The target is the damage-inducible protein DinB from Bacillaceae: MKKSTHYKDYFLAHRLVTNELVEKIGNNHYNYKPTDTSMSAKELVVHMLTSFYQFVSAAAKRTPTPLHDENADINLTELAKLYTEESVKIIESLAEEDLDEIIDLTAVLGLKLPAEKIINLAIDHEINHKGNLFVYVRGMGHTDLPMFIRK

The starting binder is a nanobody, numbered sequentially along its chain: QVQLVESGGGLVQAGDSLTLSCAASGRTISDYIVGWFRQHPGKEREFVASINSSFGSTYYADSVKGRFTISRDDVKNMVYLQMNSLKPEDTAVYYCAASSLMTDLTNEENVKYWGQGTQVTVSS

Computed backbone of the complex, before any changes:
């Protein structure tokens, strides 16, 4: 199996859970915050979706093109679908040799990393914030929640 | 939408220090890489410094390394540029700039949001 297929499957194993949690966020809870200094639910979801897309774009040596207008009315479920599809396309575009290339992120992260490590960092970031998102949706009153990873 | 408002510009003498401030509103700066550009009279804007809000990493143009320090205050949603040992060559309009977190801000074309600019004038 290609490495790009492995990373796509690994990403989706977590993102599909993220997207299920996003579906539980009714429009009336987009502004929900567990604490006064937390991101709102909408801000957290948008951050997760856009940051993952930016990570995989960097790994693919692409400048991320905005996929949505921040000022438009946003349906988070539709946004999650869009960013998931576009991020998968980028991951699938990576050949084996692309994953070994050193990407210079000195001006961005203070590091130079193989593209493969950037993909791993993106997935780590998704997992970390998905853990936060579980707390948000539980705080909204949802108790019937999925397992943390999709088989 | 992020709005960026600069302050702290003014007229100073060579060798002086000055601190520029950039107040962000609309979203927290933790979602962005934030930085400063400057524009000399009749020239294109040039990159000065950036800070990645999530990773804390900073990056500086060679012409300001060792003299300028970029920092942030997440509680106040502020970014600062401390400018020491100012030279007449530092005279410019200074712009606060922001873009997506994984963006190389050294390329002006990648900037998503601009402030209005604040004038810094360094006399000899």

All structures here are models, and every effect on binding is an estimate that no experiment has checked.

## Position 104

What does the swap D104G do in the binder's CDR3, where the aspartate only grazes target A107 and V108? It gives a poorer predicted binder, with no reliable pose. So little contact hardly explains the loss, though glycine's flexibility may loosen the loop. The starting design remains the baseline, the best so far.

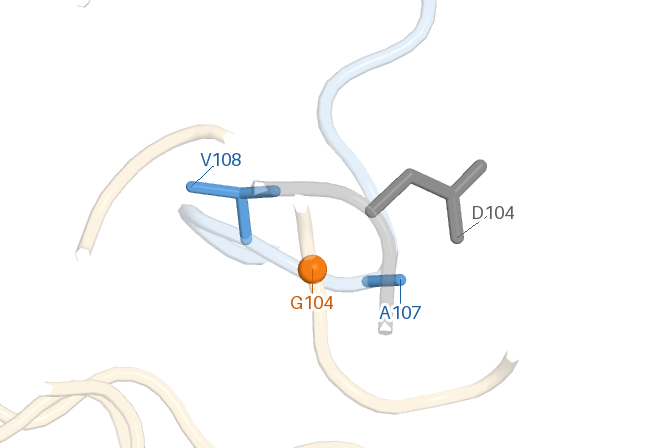
D104G beside target A107 and V108, with the old side chain gray, the new one orange and the target's residues blue. Dashes in these pictures mark polar contacts in a single prediction; a bond that most other predictions lack is treated as absent in the text.

## Positions 57 and 59

How does CDR2 take S57T together with Y59K? S57 hydrogen-bonds to the backbone of target V108 and rests against L109, while Y59 lies on target T106 and A107. The modelled interaction gets much weaker, and the variant has no convincing placement. A branch at 57 might crowd the target, or lysine might replace the ring badly; the pair cannot tell us which.

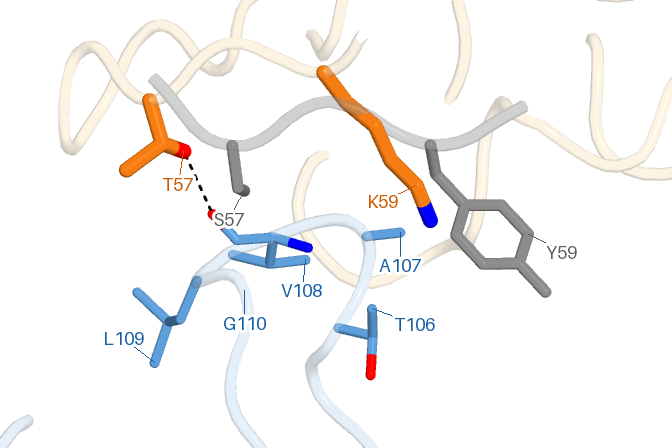
S57T and Y59K with target residues T106 to G110.

## Position 50

What follows from S50P, at a CDR2 serine that just brushes target A107? This variant is a poorer predicted binder, and its pose is uncertain. Proline restricts the backbone and lacks an amide hydrogen, so it may disturb the strand leading into the loop.

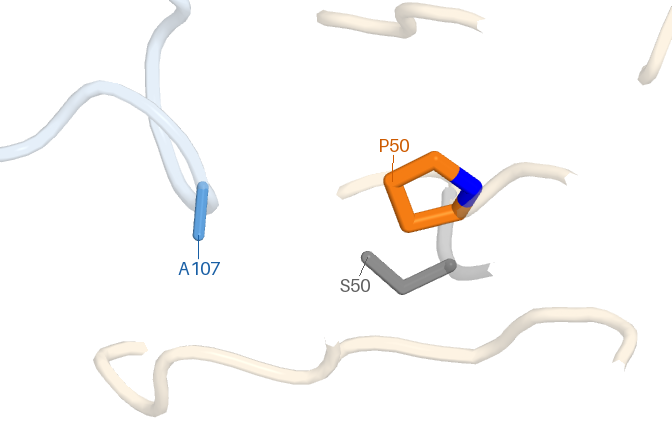
S50P near target A107.

## Position 59

Can Y59S, which keeps a hydroxyl but drops the ring, stand in for the tyrosine lying on target T106 and A107? The modelled interaction weakens sharply, leaving no dependable pose. Serine is probably too short to cover that patch.

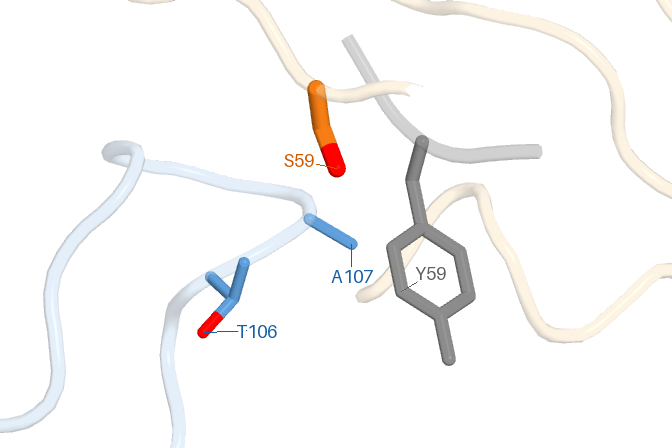
Y59S with target T106 and A107.

## Positions 27 and 57

What if R27V is combined with S57K? R27, in CDR1, forms a salt bridge with target E70, and S57 bonds to the target's V108 backbone. The result is a far poorer predicted binder with no settled position. Valine cannot make the salt bridge, and lysine may be too long for the serine's place, so either could be responsible.

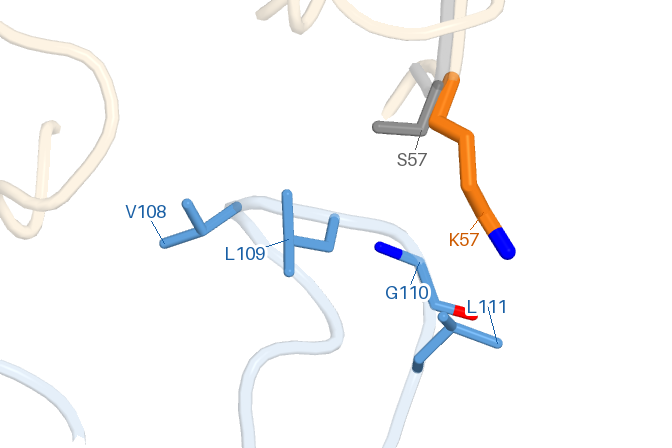
S57K, with the variant laid onto the baseline's pose, beside target V108, L109, G110 and L111.

## Positions 57 and 104

How does S57R fare alongside D104E? The serine sits against target V108 and L109, and the aspartate is only marginally in touch with A107 and V108. The modelled interaction gets far weaker, with no trustworthy pose. Threonine, lysine and arginine at 57 have all accompanied large losses, which suggests a tight space, but each came with a second swap.

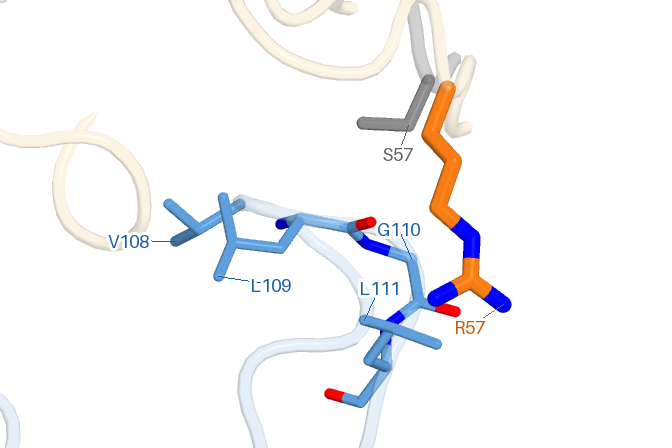
S57R, with the variant overlaid on the baseline's pose, near target residues V108 to L111.

## Positions 52 and 102

What comes of pairing N52V with M102S? N52, in CDR2, hydrogen-bonds to the target's V108 backbone. M102, in CDR3, nestles among target Q54, F55, V108 and L109, and its backbone bonds to Q54. The variant is a much poorer predicted binder and cannot be placed reliably. Valine has no side-chain hydrogen-bond donor and serine leaves a largely greasy hollow unfilled; both may contribute.

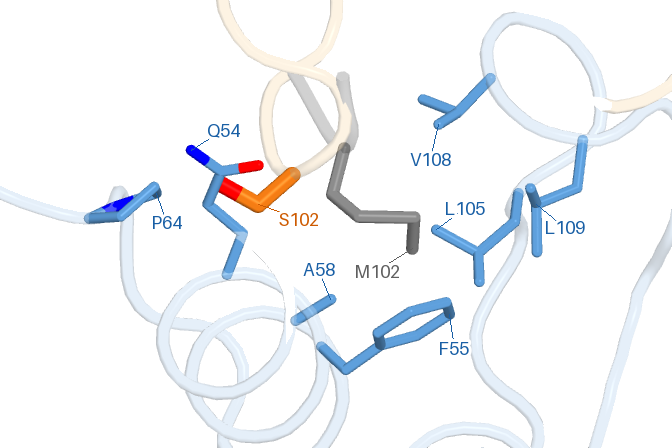
M102S, with the variant set on the baseline's pose, among target Q54, F55, A58, L105, V108 and L109.

## Position 59 with threonine

What does Y59T make of the tyrosine's contact with target T106 and A107? The modelled interaction gets weaker, though less drastically than with serine, and the pose is again in doubt. Threonine's extra methyl may recover a little nonpolar contact without matching the ring.

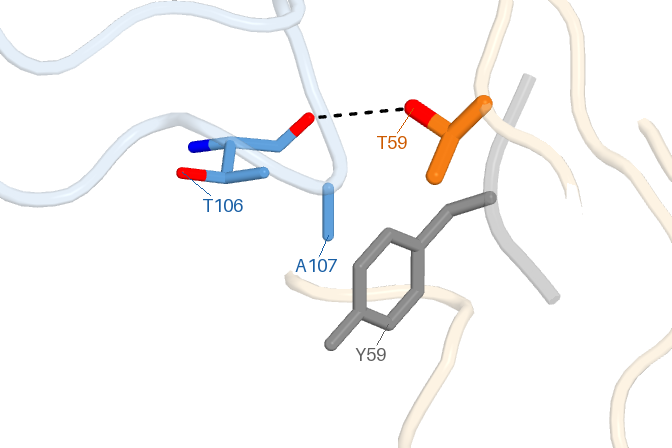
Y59T next to target T106 and A107.

## Position 101

What happens with L101A in CDR3, where the leucine hydrogen-bonds to target Q54 through its backbone? We get a far poorer predicted binder with no clear pose. Alanine has the same backbone, so that bond does not explain the loss. Leucine's bulk may fill space or support the loop.

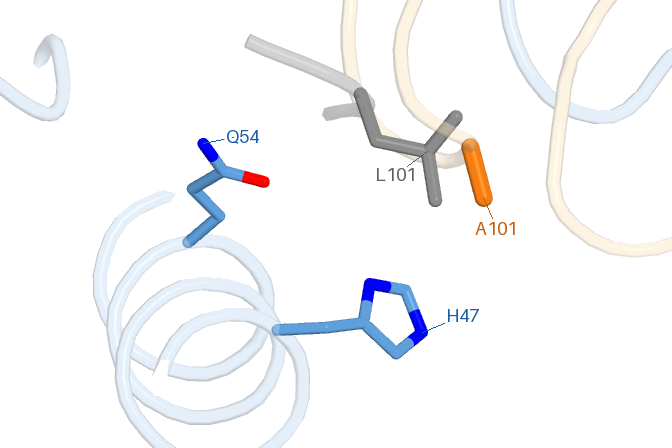
L101A with target H47 and Q54.

## Position 54

What does S54E do at a CDR2 serine that has no consistent contact with the target? The modelled interaction gets much stronger, and this variant becomes the baseline. The glutamate hydrogen-bonds to target H47, H125 and H129 and leans on H125. Its greater length apparently brings it within reach of this histidine cluster, where a carboxylate can accept hydrogen bonds from the rings.

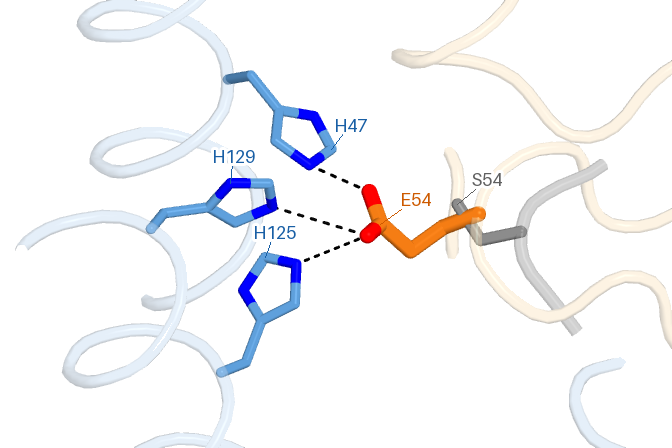
S54E with target H47, H125 and H129.

## Position 50 with leucine

With E54 in place, what does S50L do at the serine skimming target A107? It makes a poorer predicted binder. Leucine does no more than skim A107 itself. Elsewhere, binder R27 gains a salt bridge to target E43 and binder L101 meets H47, but binder D31 loses its hold on H47 and Y59 slips off A107. The added bulk seems to shift the fit; with the proline result, this argues for keeping serine.

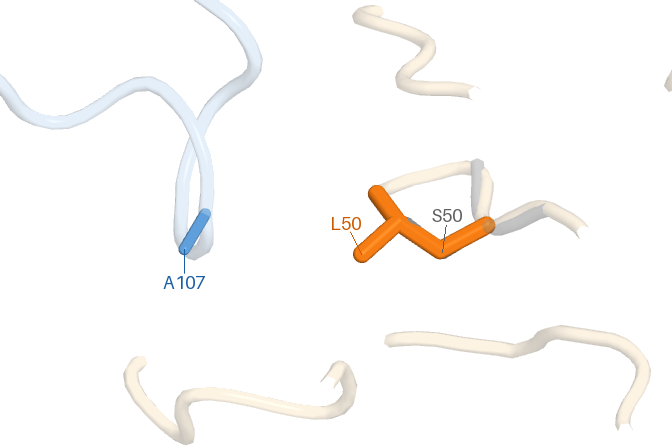
S50L near target A107, with the old binder laid onto the new pose.

## Positions 33 and 101

How do I33Q and L101F work out together? I33, in CDR1, hardly reaches target A107 and V108, and L101 has its backbone bond to target Q54. The pair yields a better predicted binder and is carried into the baseline.

Q33 hydrogen-bonds to the backbones of target A107 and V108. F101 gives up the Q54 bond and settles against target H47, S51 and F55. Binder R27 also gains a salt bridge with target E43, and binder D31 meets M39. An amide suits exposed backbone and a ring suits an aromatic neighbourhood, but neither swap can be credited alone.

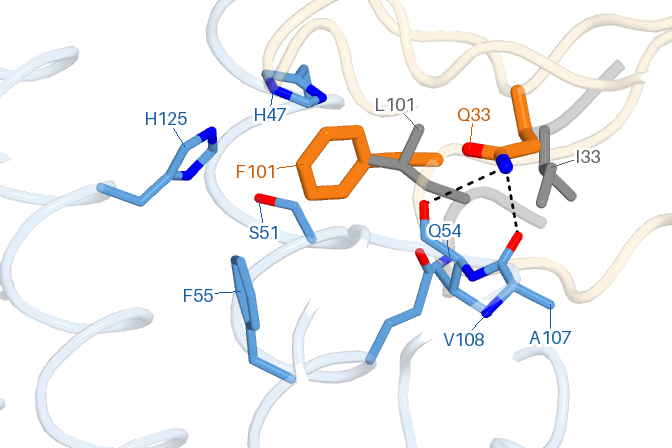
L101F and I33Q with target H47, S51, Q54, F55, A107 and V108.

## Position 54 with histidine

Can E54H take over from the glutamate that bonds to and presses against target H47, H125 and H129? The modelled interaction becomes far weaker. Histidine still bonds to H47 and H125 but loses H129. Binder F101 gains a backbone bond to target Q54, while binder R27 and D31 let go of E43 and M39. The cluster appears to prefer a compact, negatively charged acceptor to another ring.

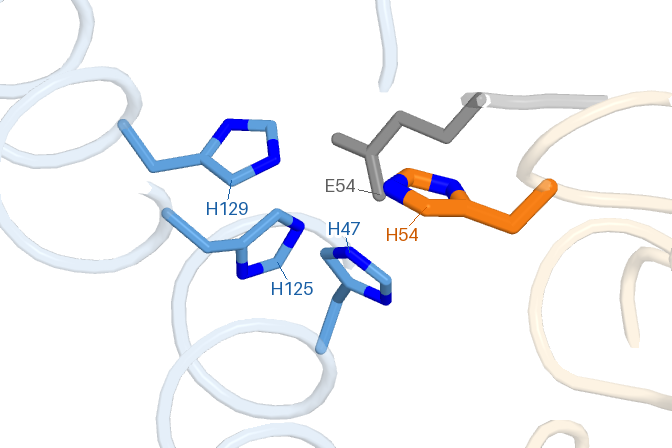
E54H among target H47, H125 and H129.

## Position 102

What changes with M102L, given that the methionine now touches target Q54, F55, L105, V108 and L109 and has a backbone bond to Q54? Predicted binding is about the same, so the baseline keeps methionine. Leucine holds most of the packing, though L105 and the Q54 bond drop away, as does binder Q33's bond to V108. Similar hydrophobic bulk seems sufficient here.

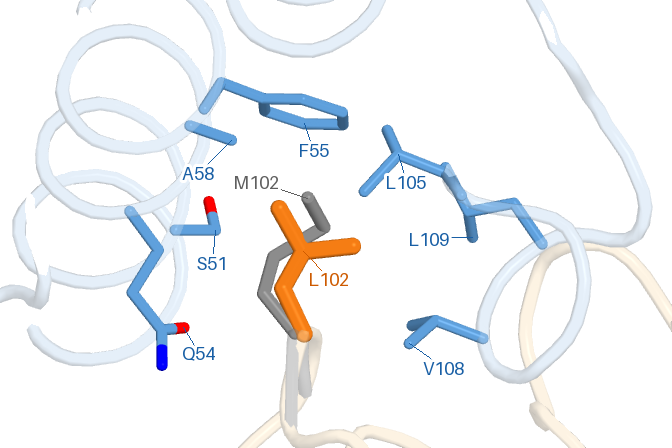
M102L surrounded by target Q54, F55, A58, L105, V108 and L109.

## Positions 55 and 101

What is the effect of F55K with F101A? The binder's F55, in CDR2, lies against the target's own F55, L109 and L121, while binder F101 covers target H47, S51 and F55. This is a much poorer predicted binder, without a credible pose. A charge on a greasy patch and the loss of bulk at 101 could each be costly; the latter echoes L101A.

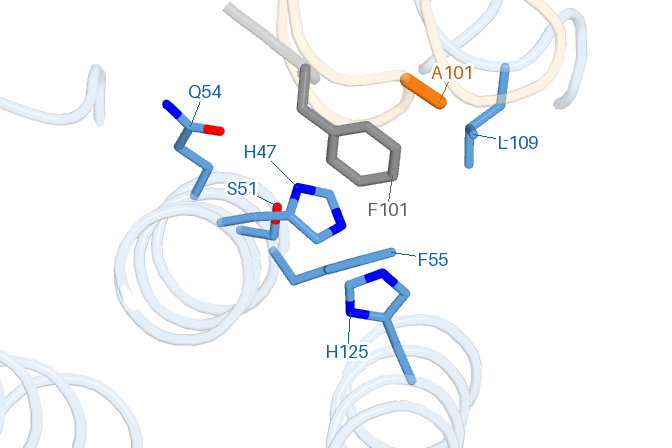
F101A with target H47, S51, Q54, F55, L109 and H125.

## Positions 28 and 102

What if T28L accompanies M102L? T28, in CDR1, hydrogen-bonds to target E43, and M102 occupies the hollow by target F55 and L109. The modelled interaction gets weaker. L28 touches E43 without bonding to it, and L102 keeps the methionine's contacts except L105. Binder R27 and D31 lose target E43 and M39, although binder Q33 adds packing on V108 and F101 a backbone bond to Q54. Since M102L alone changed little, losing the threonine's hydroxyl is the likelier cause.

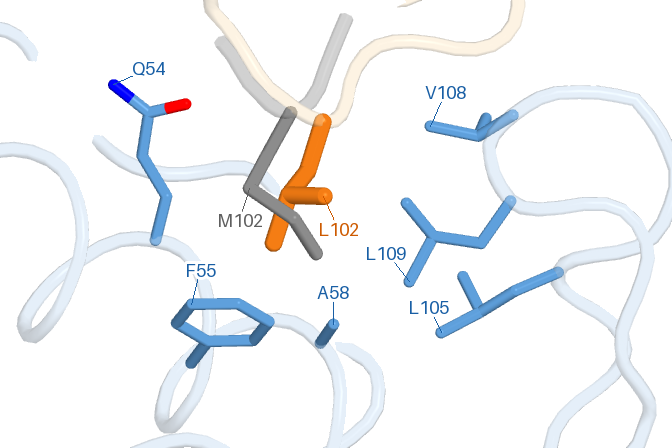
M102L with target Q54, F55, A58, L105, V108 and L109.

## Position 59 with phenylalanine

Does Y59F, which removes only the hydroxyl, alter things at target T106 and A107, where the tyrosine rests? The modelled interaction is essentially unchanged, and tyrosine stays. Phenylalanine covers the same residues. Set beside serine and threonine, it points to the ring as the useful part.

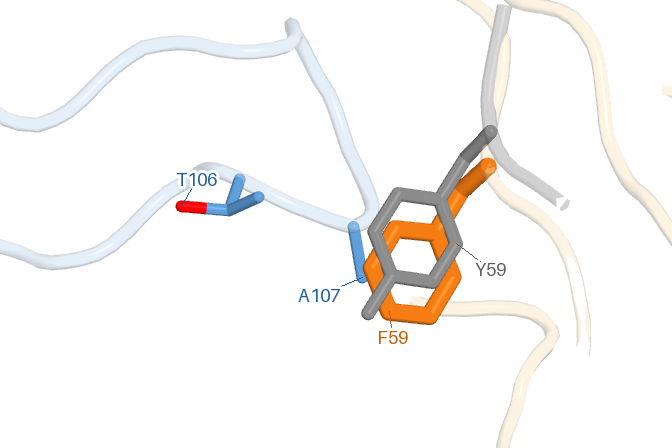
Y59F against target T106 and A107.

## Position 31

What does D31I do in CDR1, where the aspartate sits against target M39 and H47? The variant is a better predicted binder and becomes the baseline. Isoleucine touches the same residues, and binder T28 now reaches M39 too, while binder R27 loses its salt bridge to target E43. A nonpolar side chain probably suits the methionine better, and removing a negative charge near E43 may also help.

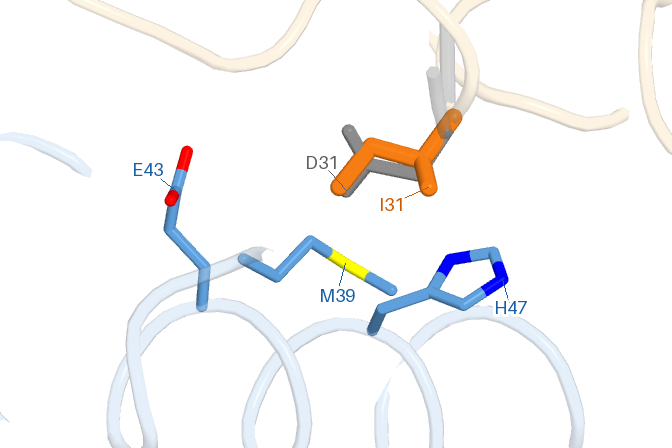
D31I with target M39, E43 and H47.

## What this target asks for

The best design carries D31I, I33Q, S54E and L101F, and is a far better predicted binder than the start, with a confidently modelled interface: QVQLVESGGGLVQAGDSLTLSCAASGRTISIYQVGWFRQHPGKEREFVASINSEFGSTYYADSVKGRFTISRDDVKNMVYLQMNSLKPEDTAVYYCAASSFMTDLTNEENVKYWGQGTQVTVSS

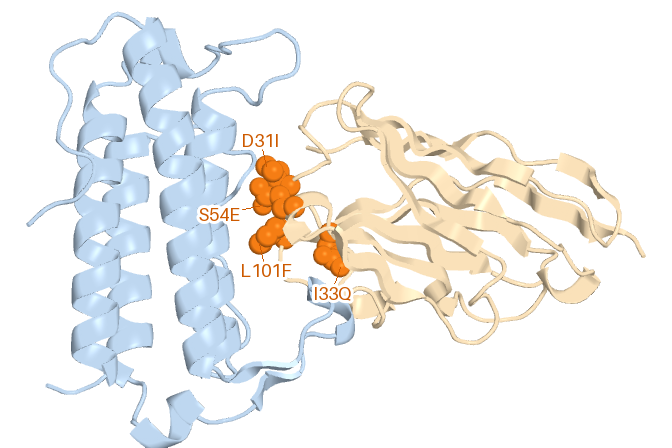
The whole final complex, with the target pale blue, the binder pale orange and the side chains that differ from the start as orange spheres.

Above all, the predictions favor glutamate at binder position 54, facing target H47, H125 and H129; serine and histidine do much less well. Around it they favor hydrophobic cover: isoleucine at 31 on target M39 and H47, an aromatic ring at 59 on T106 and A107, and methionine or leucine at 102 by Q54, F55, V108 and L109. Binder position 101 appears to need bulk, and phenylalanines there and at 55 both meet the target's F55.

The modelled interface also keeps polar partners: binder T28 for target E43, R27 and Y113 for E70, and Q33 and S57 for the backbone of V108 and L109. Support for Q33, F101, F55, R27 and S57 comes from paired swaps and is less certain, and Y113 was never varied.

The predictions argue against small side chains at binder positions 59 and 101, proline or leucine at 50, and glycine at 104. More tentatively, they discourage enlarging 57, putting a charge at 55, shrinking 102 or removing the hydroxyl at 28.